Side-chain replacements in a minibinder against a Herbaspirillum gamma carbonic anhydrase family protein

The target is a Herbaspirillum protein of the gamma carbonic anhydrase family. Its binding site is made mostly of strands and loops, with hydrophobic side chains among polar and charged ones. The 68-residue binder began as two helices joined by a loop.

Target sequence: MTITSKAYSKPRQPGSDEQATVAKNATICGDVQLDPSCRVLARAVLRGEGARVVIGAGTTVQSDTVLHADPGFPLHVERNVTIGHGAILVGCTIREGTQVGMQTVIETGVVVGRNCVITPGAYLKKGRVFPDNSLIVGAPAQVMRTLKPAPAVHHPQTAAAHPPRGLEAALC

Starting binder: SRRREFERFLRQFIRELRDFFRYLREHFPDFDDAELRRLLRRIRPHFLRAFRRSFPRFFARLRRARAR

Predicted starting complex, target first:
Amino acid sequence: MTITSKAYSKPRQPGSDEQATVAKNATICGDVQLDPSCRVLARAVLRGEGARVVIGAGTTVQSDTVLHADPGFPLHVERNVTIGHGAILVGCTIREGTQVGMQTVIETGVVVGRNCVITPGAYLKKGRVFPDNSLIVGAPAQVMRTLKPAPAVHHPQTAAAHPPRGLEAALC
Amino acid sequence: SRRREFERFLRQFIRELRDFFRYLREHFPDFDDAELRRLLRRIRPHFLRAFRRSFPRFFARLRRARAR
Repeated sequence: MTITSKAYSKPRQPGSDEQATVAKNATICGDVQLDPSCRVLARAVLRGEGARVVIGAGTTVQSDTVLHADPGFPLHVERNVTIGHGAILVGCTIREGTQVGMQTVIETGVVVGRNCVITPGAYLKKGRVFPDNSLIVGAPAQVMRTLKPAPAVHHPQTAAAHPPRGLEAALC
Repeated sequence: SRRREFERFLRQFIRELRDFFRYLREHFPDFDDAELRRLLRRIRPHFLRAFRRSFPRFFARLRRARAR
């Protein structure tokens, strides 16, 4: 693995073992700030050339992604976001808790609200703003519905099933 | 080999799509089966276009990393 730039930033809050986990074959160049608790997986490319890329706490940048800031349009991914395999993000803001589906393309100036789900293969057009709690679908993407928690009647959706996690790094 | 890497890439692609729909079903139980099937039909062409675009790029990068 070769990193073309030594510019990826030091841990935001250096502790003994708290550092961002960055795959050896990921590329980080330019002005990139990684929270120590975030993960950057295999072959991801983060380019803070022209403006800053900021990746928040607990966020996972999955394999084969491209995150690129444009001049005047910093790229900011807030905490607890998942950027799905092969997604391409350009100069956008992704609010806390959102899941970006695999192979999604997000263009400059887009703002995606908190706790959204973007379906695989979506295309989010330049400058669009998507409200919190939205299911965002298609190319070009539209809000299909508002996402809401399980009904007040208690049922064990979180106890009954869990999405698979952590498999991205194992495929390298 | 190119064939082996294609198969790995394809399996990962399909697995991720299956996992996505499982996630929706488990976390948003008000999606009924008809709605999920309709959603799949709606996203499938965009997902397939993404696959066709991404594998050649992935494989080209893999070949360069293995050249020595």

All structures and binding outcomes here are computational estimates, and none was measured. Each design was built on, and compared with, the best so far, called the working design. Replacements were always in the binder.

1. Q12L+E26L+I43L+F47M changed two marginal first-helix residues, along with Ile43, which lay against target Thr119, and Phe47, against target Met102 and Pro120. Computed binding went down sharply. Leu43 kept its contact and Leu26 reached target Pro156, but Met47 lost Met102. A flexible chain may fill that space less well than a ring.

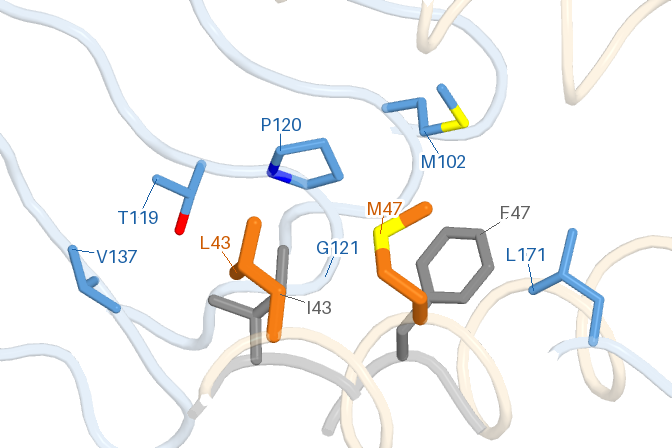
F47M and I43L near target Met102, Thr119 and Pro120, with old side chains gray, new ones orange and target residues blue. Only one of the repeated predictions is pictured each time, with dashes for its possible hydrogen bonds; the text goes by what most predictions agree on, which may be fewer bonds.

2. F28L+L39K+I43F+R61P altered Phe28 (on target Val117 and Leu147), Leu39 (on target Val137 and Met144), Ile43 and Arg61, which paired with target Asp64. The design was predicted to bind far worse, and could not be placed reliably. Charge on a hydrophobic patch and proline in a helix are both plausible causes.

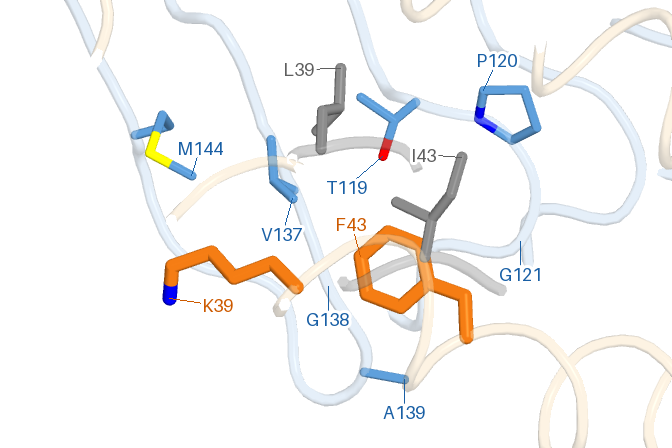
I43F and L39K near target Thr119, Val137 and Met144.

3. D19F+R22W+I43L+F58Q changed two residues without lasting target contacts, plus Ile43 and Phe58, which grazed target Arg43 and Asp64. Predicted affinity fell steeply. Neither new aromatic engaged the target, nor did Gln58, while Leu43 added target Val137. The contacts do little to explain so large a drop.

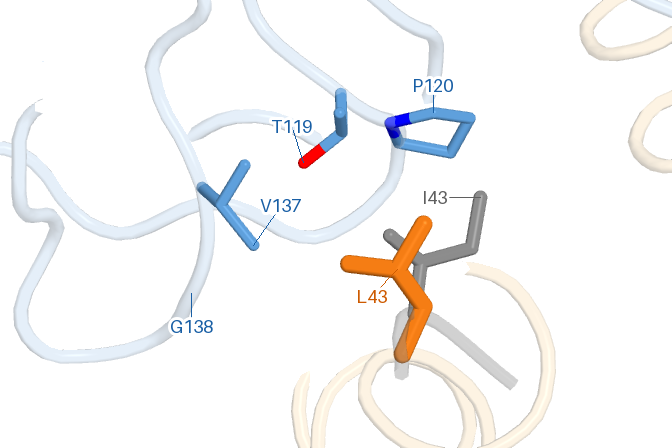
I43L near target Thr119, Pro120 and Val137.

4. F28L+F31Y replaced both loop phenylalanines, Phe28 on target Val117 and Leu147, and Phe31 on target Leu135 and Arg145. The pair was predicted to be very harmful, leaving no dependable binding mode. Leucine may cover too little surface, or the hydroxyl at 31 may be hard to bury.

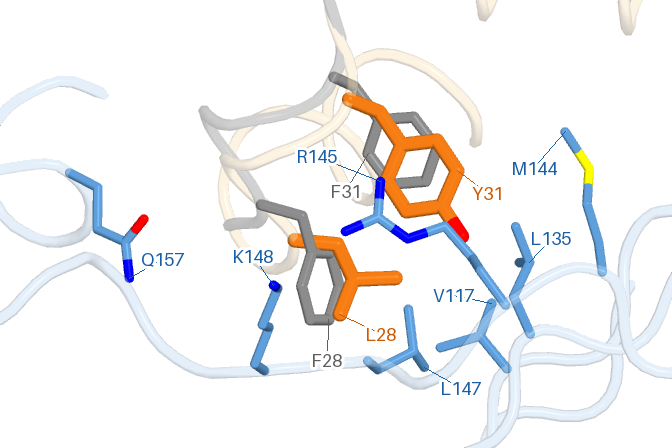
F28L and F31Y, laid onto the earlier pose, near target Val117, Leu135, Arg145 and Leu147.

5. F13R+D19R+F28Y+R61N involved Phe13, which rested on target Met102 and Gln103, the noncontacting Asp19, and Phe28 and Arg61 again. Computed binding went up, and this became the working design. Arg13 kept Met102 and hydrogen-bonded to Gln103, while Tyr28 extended its contacts to target Lys148 and Pro149. Either gain could have outweighed the lost salt bridge at 61.

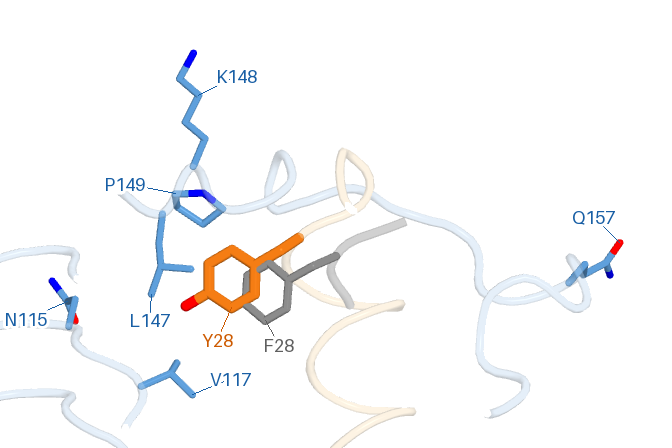
F28Y near target Val117, Leu147, Lys148 and Pro149.

6. R13Y+Y23F+R42Q+L48F altered Arg13, Tyr23 (on target Gln99), Arg42 (on target Val137 and Met144) and Leu48, which brushed target Leu171. The combination was predicted to bind worse. Phe23 kept its contact, but Tyr13 made no hydrogen bond to target Gln103, and the shorter Gln42 only grazed Met144. Those two losses probably contributed.

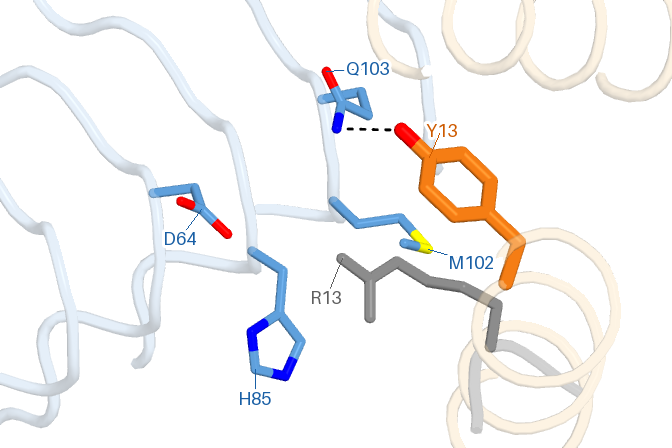
R13Y near target His85, Met102 and Gln103.

7. F9L+H46Q replaced Phe9, at the fringe of target Gln103, and His46, on target Gly138 and Ala139. Predicted affinity rose, and both replacements joined the working design. Leu9 made no lasting contact and Gln46 kept only Gly138. However, binder Arg13 reached target His85, and binder Phe47 gained packing and a backbone hydrogen bond with Gln103, so removing bulk may have let the helices settle better.

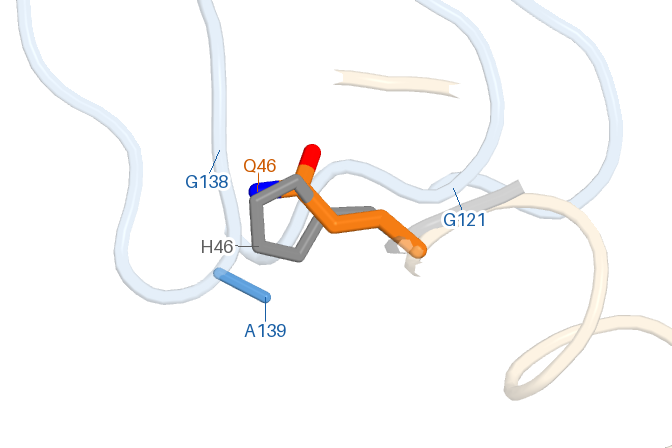
H46Q near target Gly121, Gly138 and Ala139.

8. Y23W+H27R+D30G+L62I changed Tyr23, His27 (backbone-bonded to target Ala150), Asp30 (paired with target Arg145) and Leu62 (on target Arg43). The set was predicted to be neutral and was not kept. Trp23 added target Val117, and Arg27 added target Pro149 and another bond to Ala150. These gains may have offset the lost salt bridge and looser contact at 62.

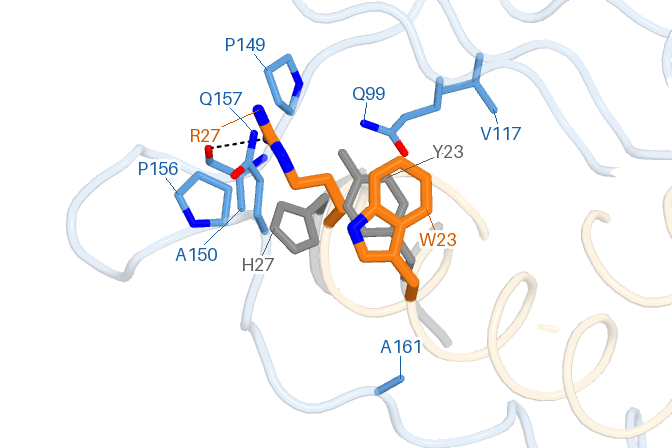
H27R and Y23W near target Gln99, Val117, Pro149 and Ala150.

9. I43V+R68E altered Ile43, now on target Thr119 and Pro120, and the free terminal Arg68. The pair was predicted to be harmless, with no clear gain, so the working design stood. Val43 held both contacts. Valine shares isoleucine's beta branch, a shape that may suit this spot, since the leucine and phenylalanine designs had fared poorly.

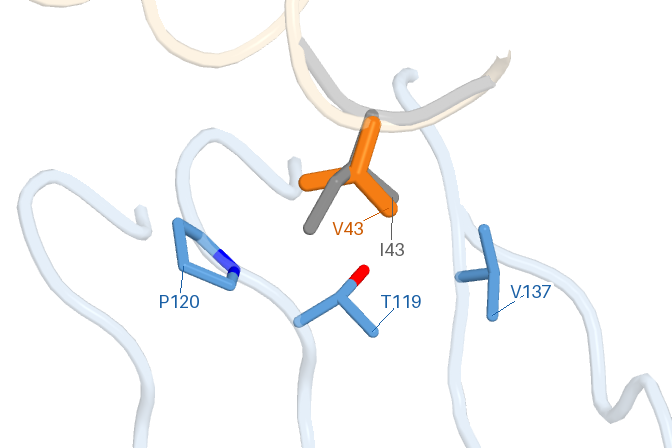
I43V near target Thr119, Pro120 and Val137.

10. D30V+L39F+A50G+R68H replaced Asp30, Leu39, Arg68 and Ala50, which skimmed target Gln103 and Gly121. Computed binding went far down, and no convincing complex emerged. Phe39 may have crowded target Val137 and Met144, or glycine may have loosened the helix. The lost Asp30 salt bridge seems a less likely sole cause, given design 8.

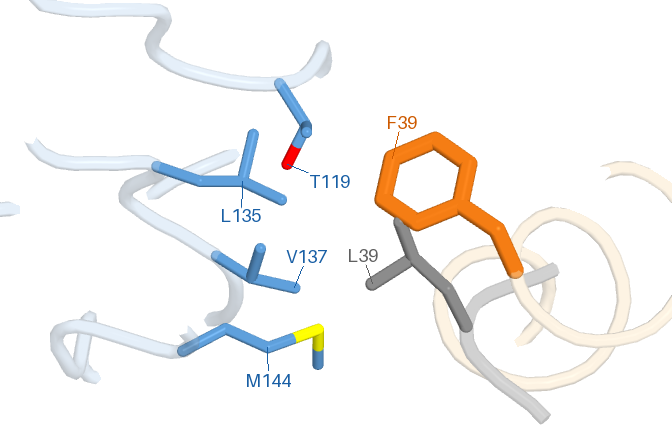
L39F near target Leu135, Val137 and Met144.

11. Y23W+H27R+F58I+N61Q revisited Tyr23 and His27 alongside Phe58, now on target Asp64 and Gly86, and Asn61, which touched target Arg43 and hydrogen-bonded to Asp64. Predicted affinity barely moved, and nothing was carried forward. Trp23 and Arg27 again reached target Val117 and Pro149, but Ile58 lost Gly86 and Gln61 lost the hydrogen bond, perhaps cancelling the gains.

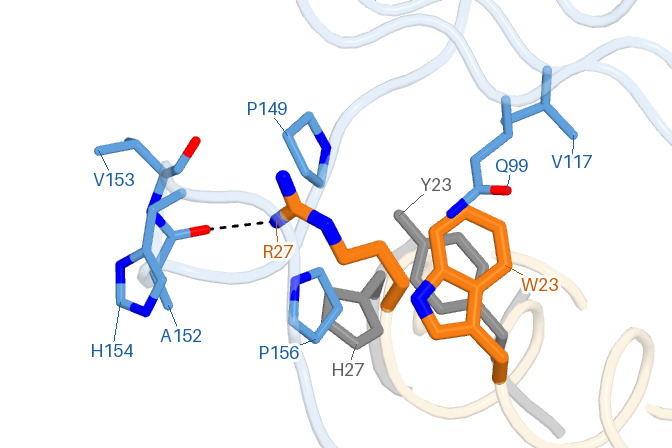
Y23W and H27R near target Gln99, Val117 and Pro149.

12. Q12S+E16A+L17Q+I43N changed the peripheral Gln12, Glu16 (on target His85 and Met102), and Leu17 and Ile43, both on target Pro120. This was predicted to be strongly deleterious, and the binder's position became uncertain. Two polar amides were probably poor partners for the nonpolar proline ring, and Ala16 offered less packing surface.

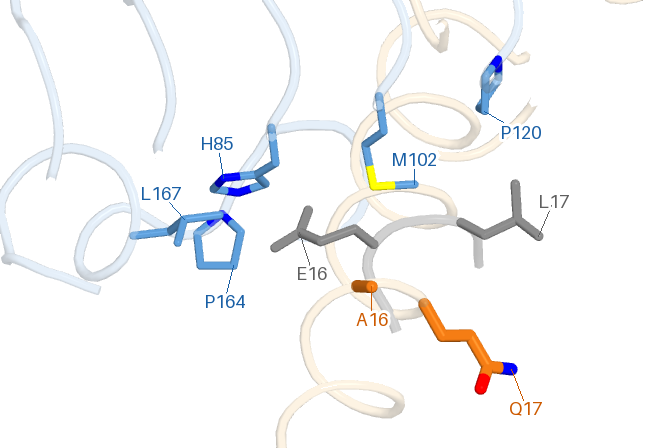
L17Q and E16A, laid onto the earlier pose, near target His85, Met102 and Pro120.

13. Y23W+E26R+D30G+F58I altered Tyr23, Asp30, Phe58 and Glu26, which grazed target Ala150 and Ala160. Computed binding stayed about level, leaving the working design unchanged. Trp23 added target Val117 and Arg26 remained marginal, while the Asp30 salt bridge and the contact with target Gly86 disappeared. That bridge again looked dispensable, at least alongside Trp23.

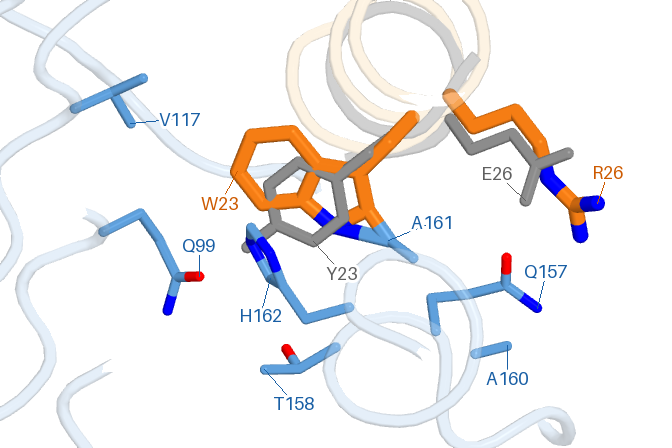
Y23W and E26R near target Gln99, Val117 and Ala160.

14. E35R+F51Q replaced Glu35, the other salt-bridge partner of target Arg145, and Phe51, which lay on target Gln103. The design was predicted to bind much worse. Gln51 hydrogen-bonded to Gln103, but Arg35 put positive charge beside Arg145. The binder shifted, and its Arg13 lost a salt bridge to target Asp64. Repulsion is the likeliest reason, though losing the ring may also have mattered.

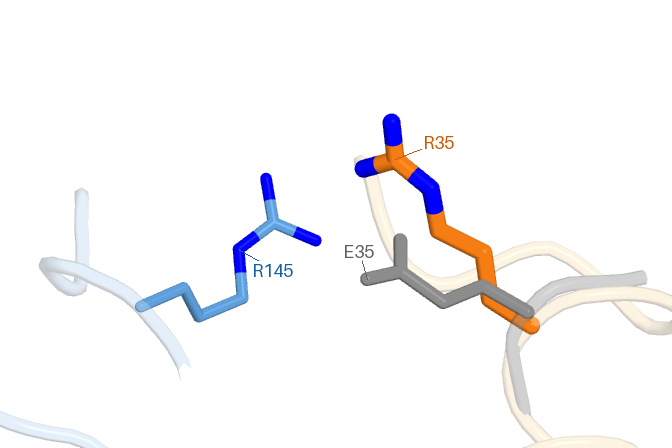
E35R near target Arg145, with the old binder laid onto the new pose.

15. E26D+L39Q+R42D+F51Y changed Glu26, Phe51, and Leu39 and Arg42, which both touched target Val137. Predicted affinity fell a long way, with no trustworthy placement. An amide and a short acid probably covered this hydrophobic patch poorly, although the hydroxyl at 51 cannot be ruled out.

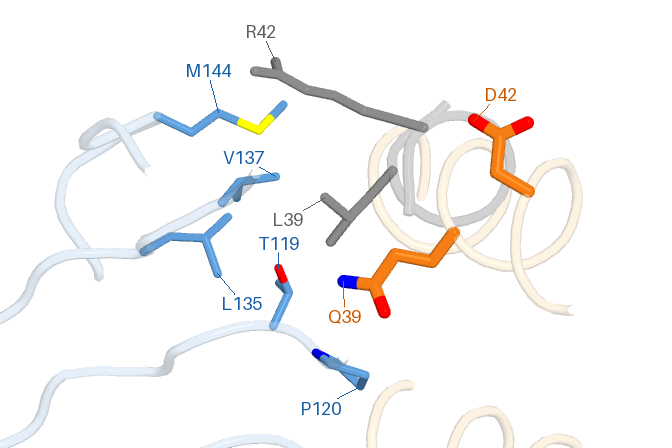
L39Q and R42D, laid onto the earlier pose, near target Val137 and Met144.

16. Q12V+E26A+Y28N+F51N altered the peripheral Gln12 and Glu26, along with Phe51 and Tyr28, which spanned target Val117 and Leu147 to Pro149. The set was predicted to be highly deleterious and gave no reliable complex. Exchanging two packed rings for small polar asparagines probably removed too much contact surface.

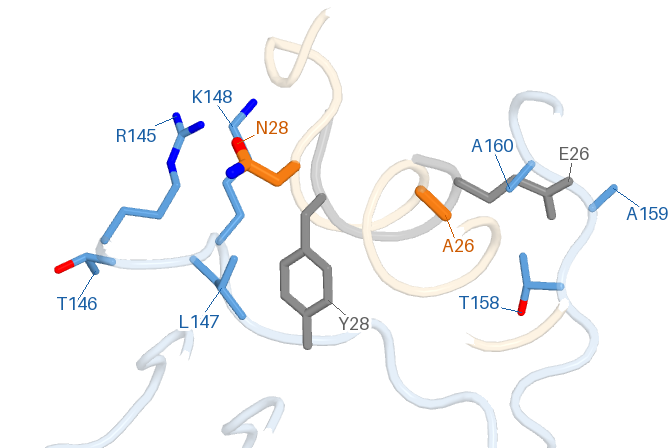
Y28N and E26A near target Leu147, Lys148 and Ala160.

17. R13H+Y23T+Q46H+A50T replaced Tyr23, Gln46, Ala50 and Arg13, which touched target Asp64, His85, Met102 and Gln103. Computed binding went down markedly. The binder shifted, His13 kept only the Gln103 hydrogen bond, and Thr23 scarcely reached target Gln99. His46 regained target Gly121 and Ala139, but binder Phe47 lost its backbone bond. Histidine at 13 probably lacked arginine's reach and charge.

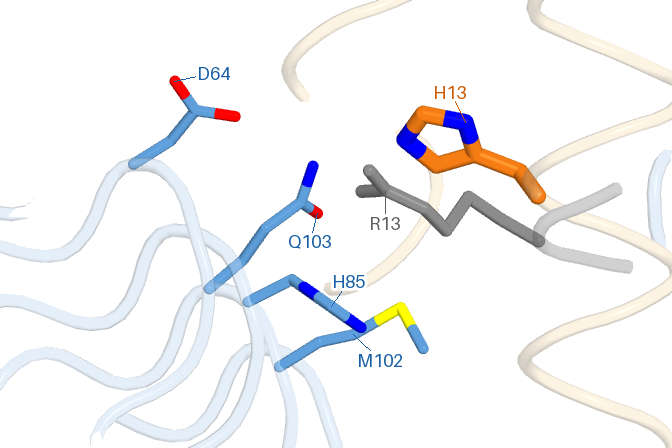
R13H near target Asp64, His85, Met102 and Gln103.

The best overall was design 7, carrying F9L+F13R+D19R+F28Y+H46Q+R61N. It was predicted to bind far better than the start, with a confidently modelled interface.

Final binder: SRRREFERLLRQRIRELRRFFRYLREHYPDFDDAELRRLLRRIRPQFLRAFRRSFPRFFANLRRARAR

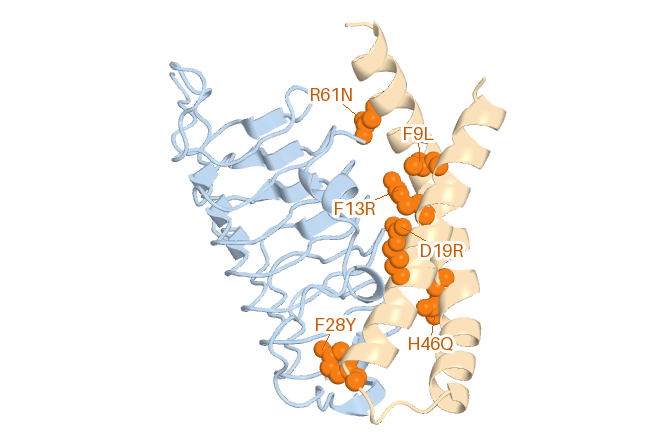
The final complex, with the target pale blue, the binder pale orange and side chains that differ from the start as orange spheres.

Because replacements always came in groups, the preferences at single positions are inferences. The predictions favor a hydrophobic center on the binder: Leu17, Phe20 and Phe47 around target Pro120, a beta-branched isoleucine or valine at 43 on target Thr119, and Leu39, backed by Arg42, on target Val137. They also favor aromatic rings in the binder's loop, with Tyr28 along target Val117 and Leu147 to Pro149, and Phe31 on target Leu135.

Around this center, the predictions favor binder Arg13 reaching target Asp64 and Gln103, Phe51 against Gln103, and Glu35 opposite target Arg145. Glutamine at 46 and leucine at 9 were favored as a pair. Binder positions 23, 27, 30, 58 and 61 allowed some variation, though extra contacts alone did not raise predicted affinity. The changes to avoid are polar residues at 17, 39 or 43, bulkier ones at 39 or 43, loss of the rings at 28, 47 or 51, and positive charge at 35.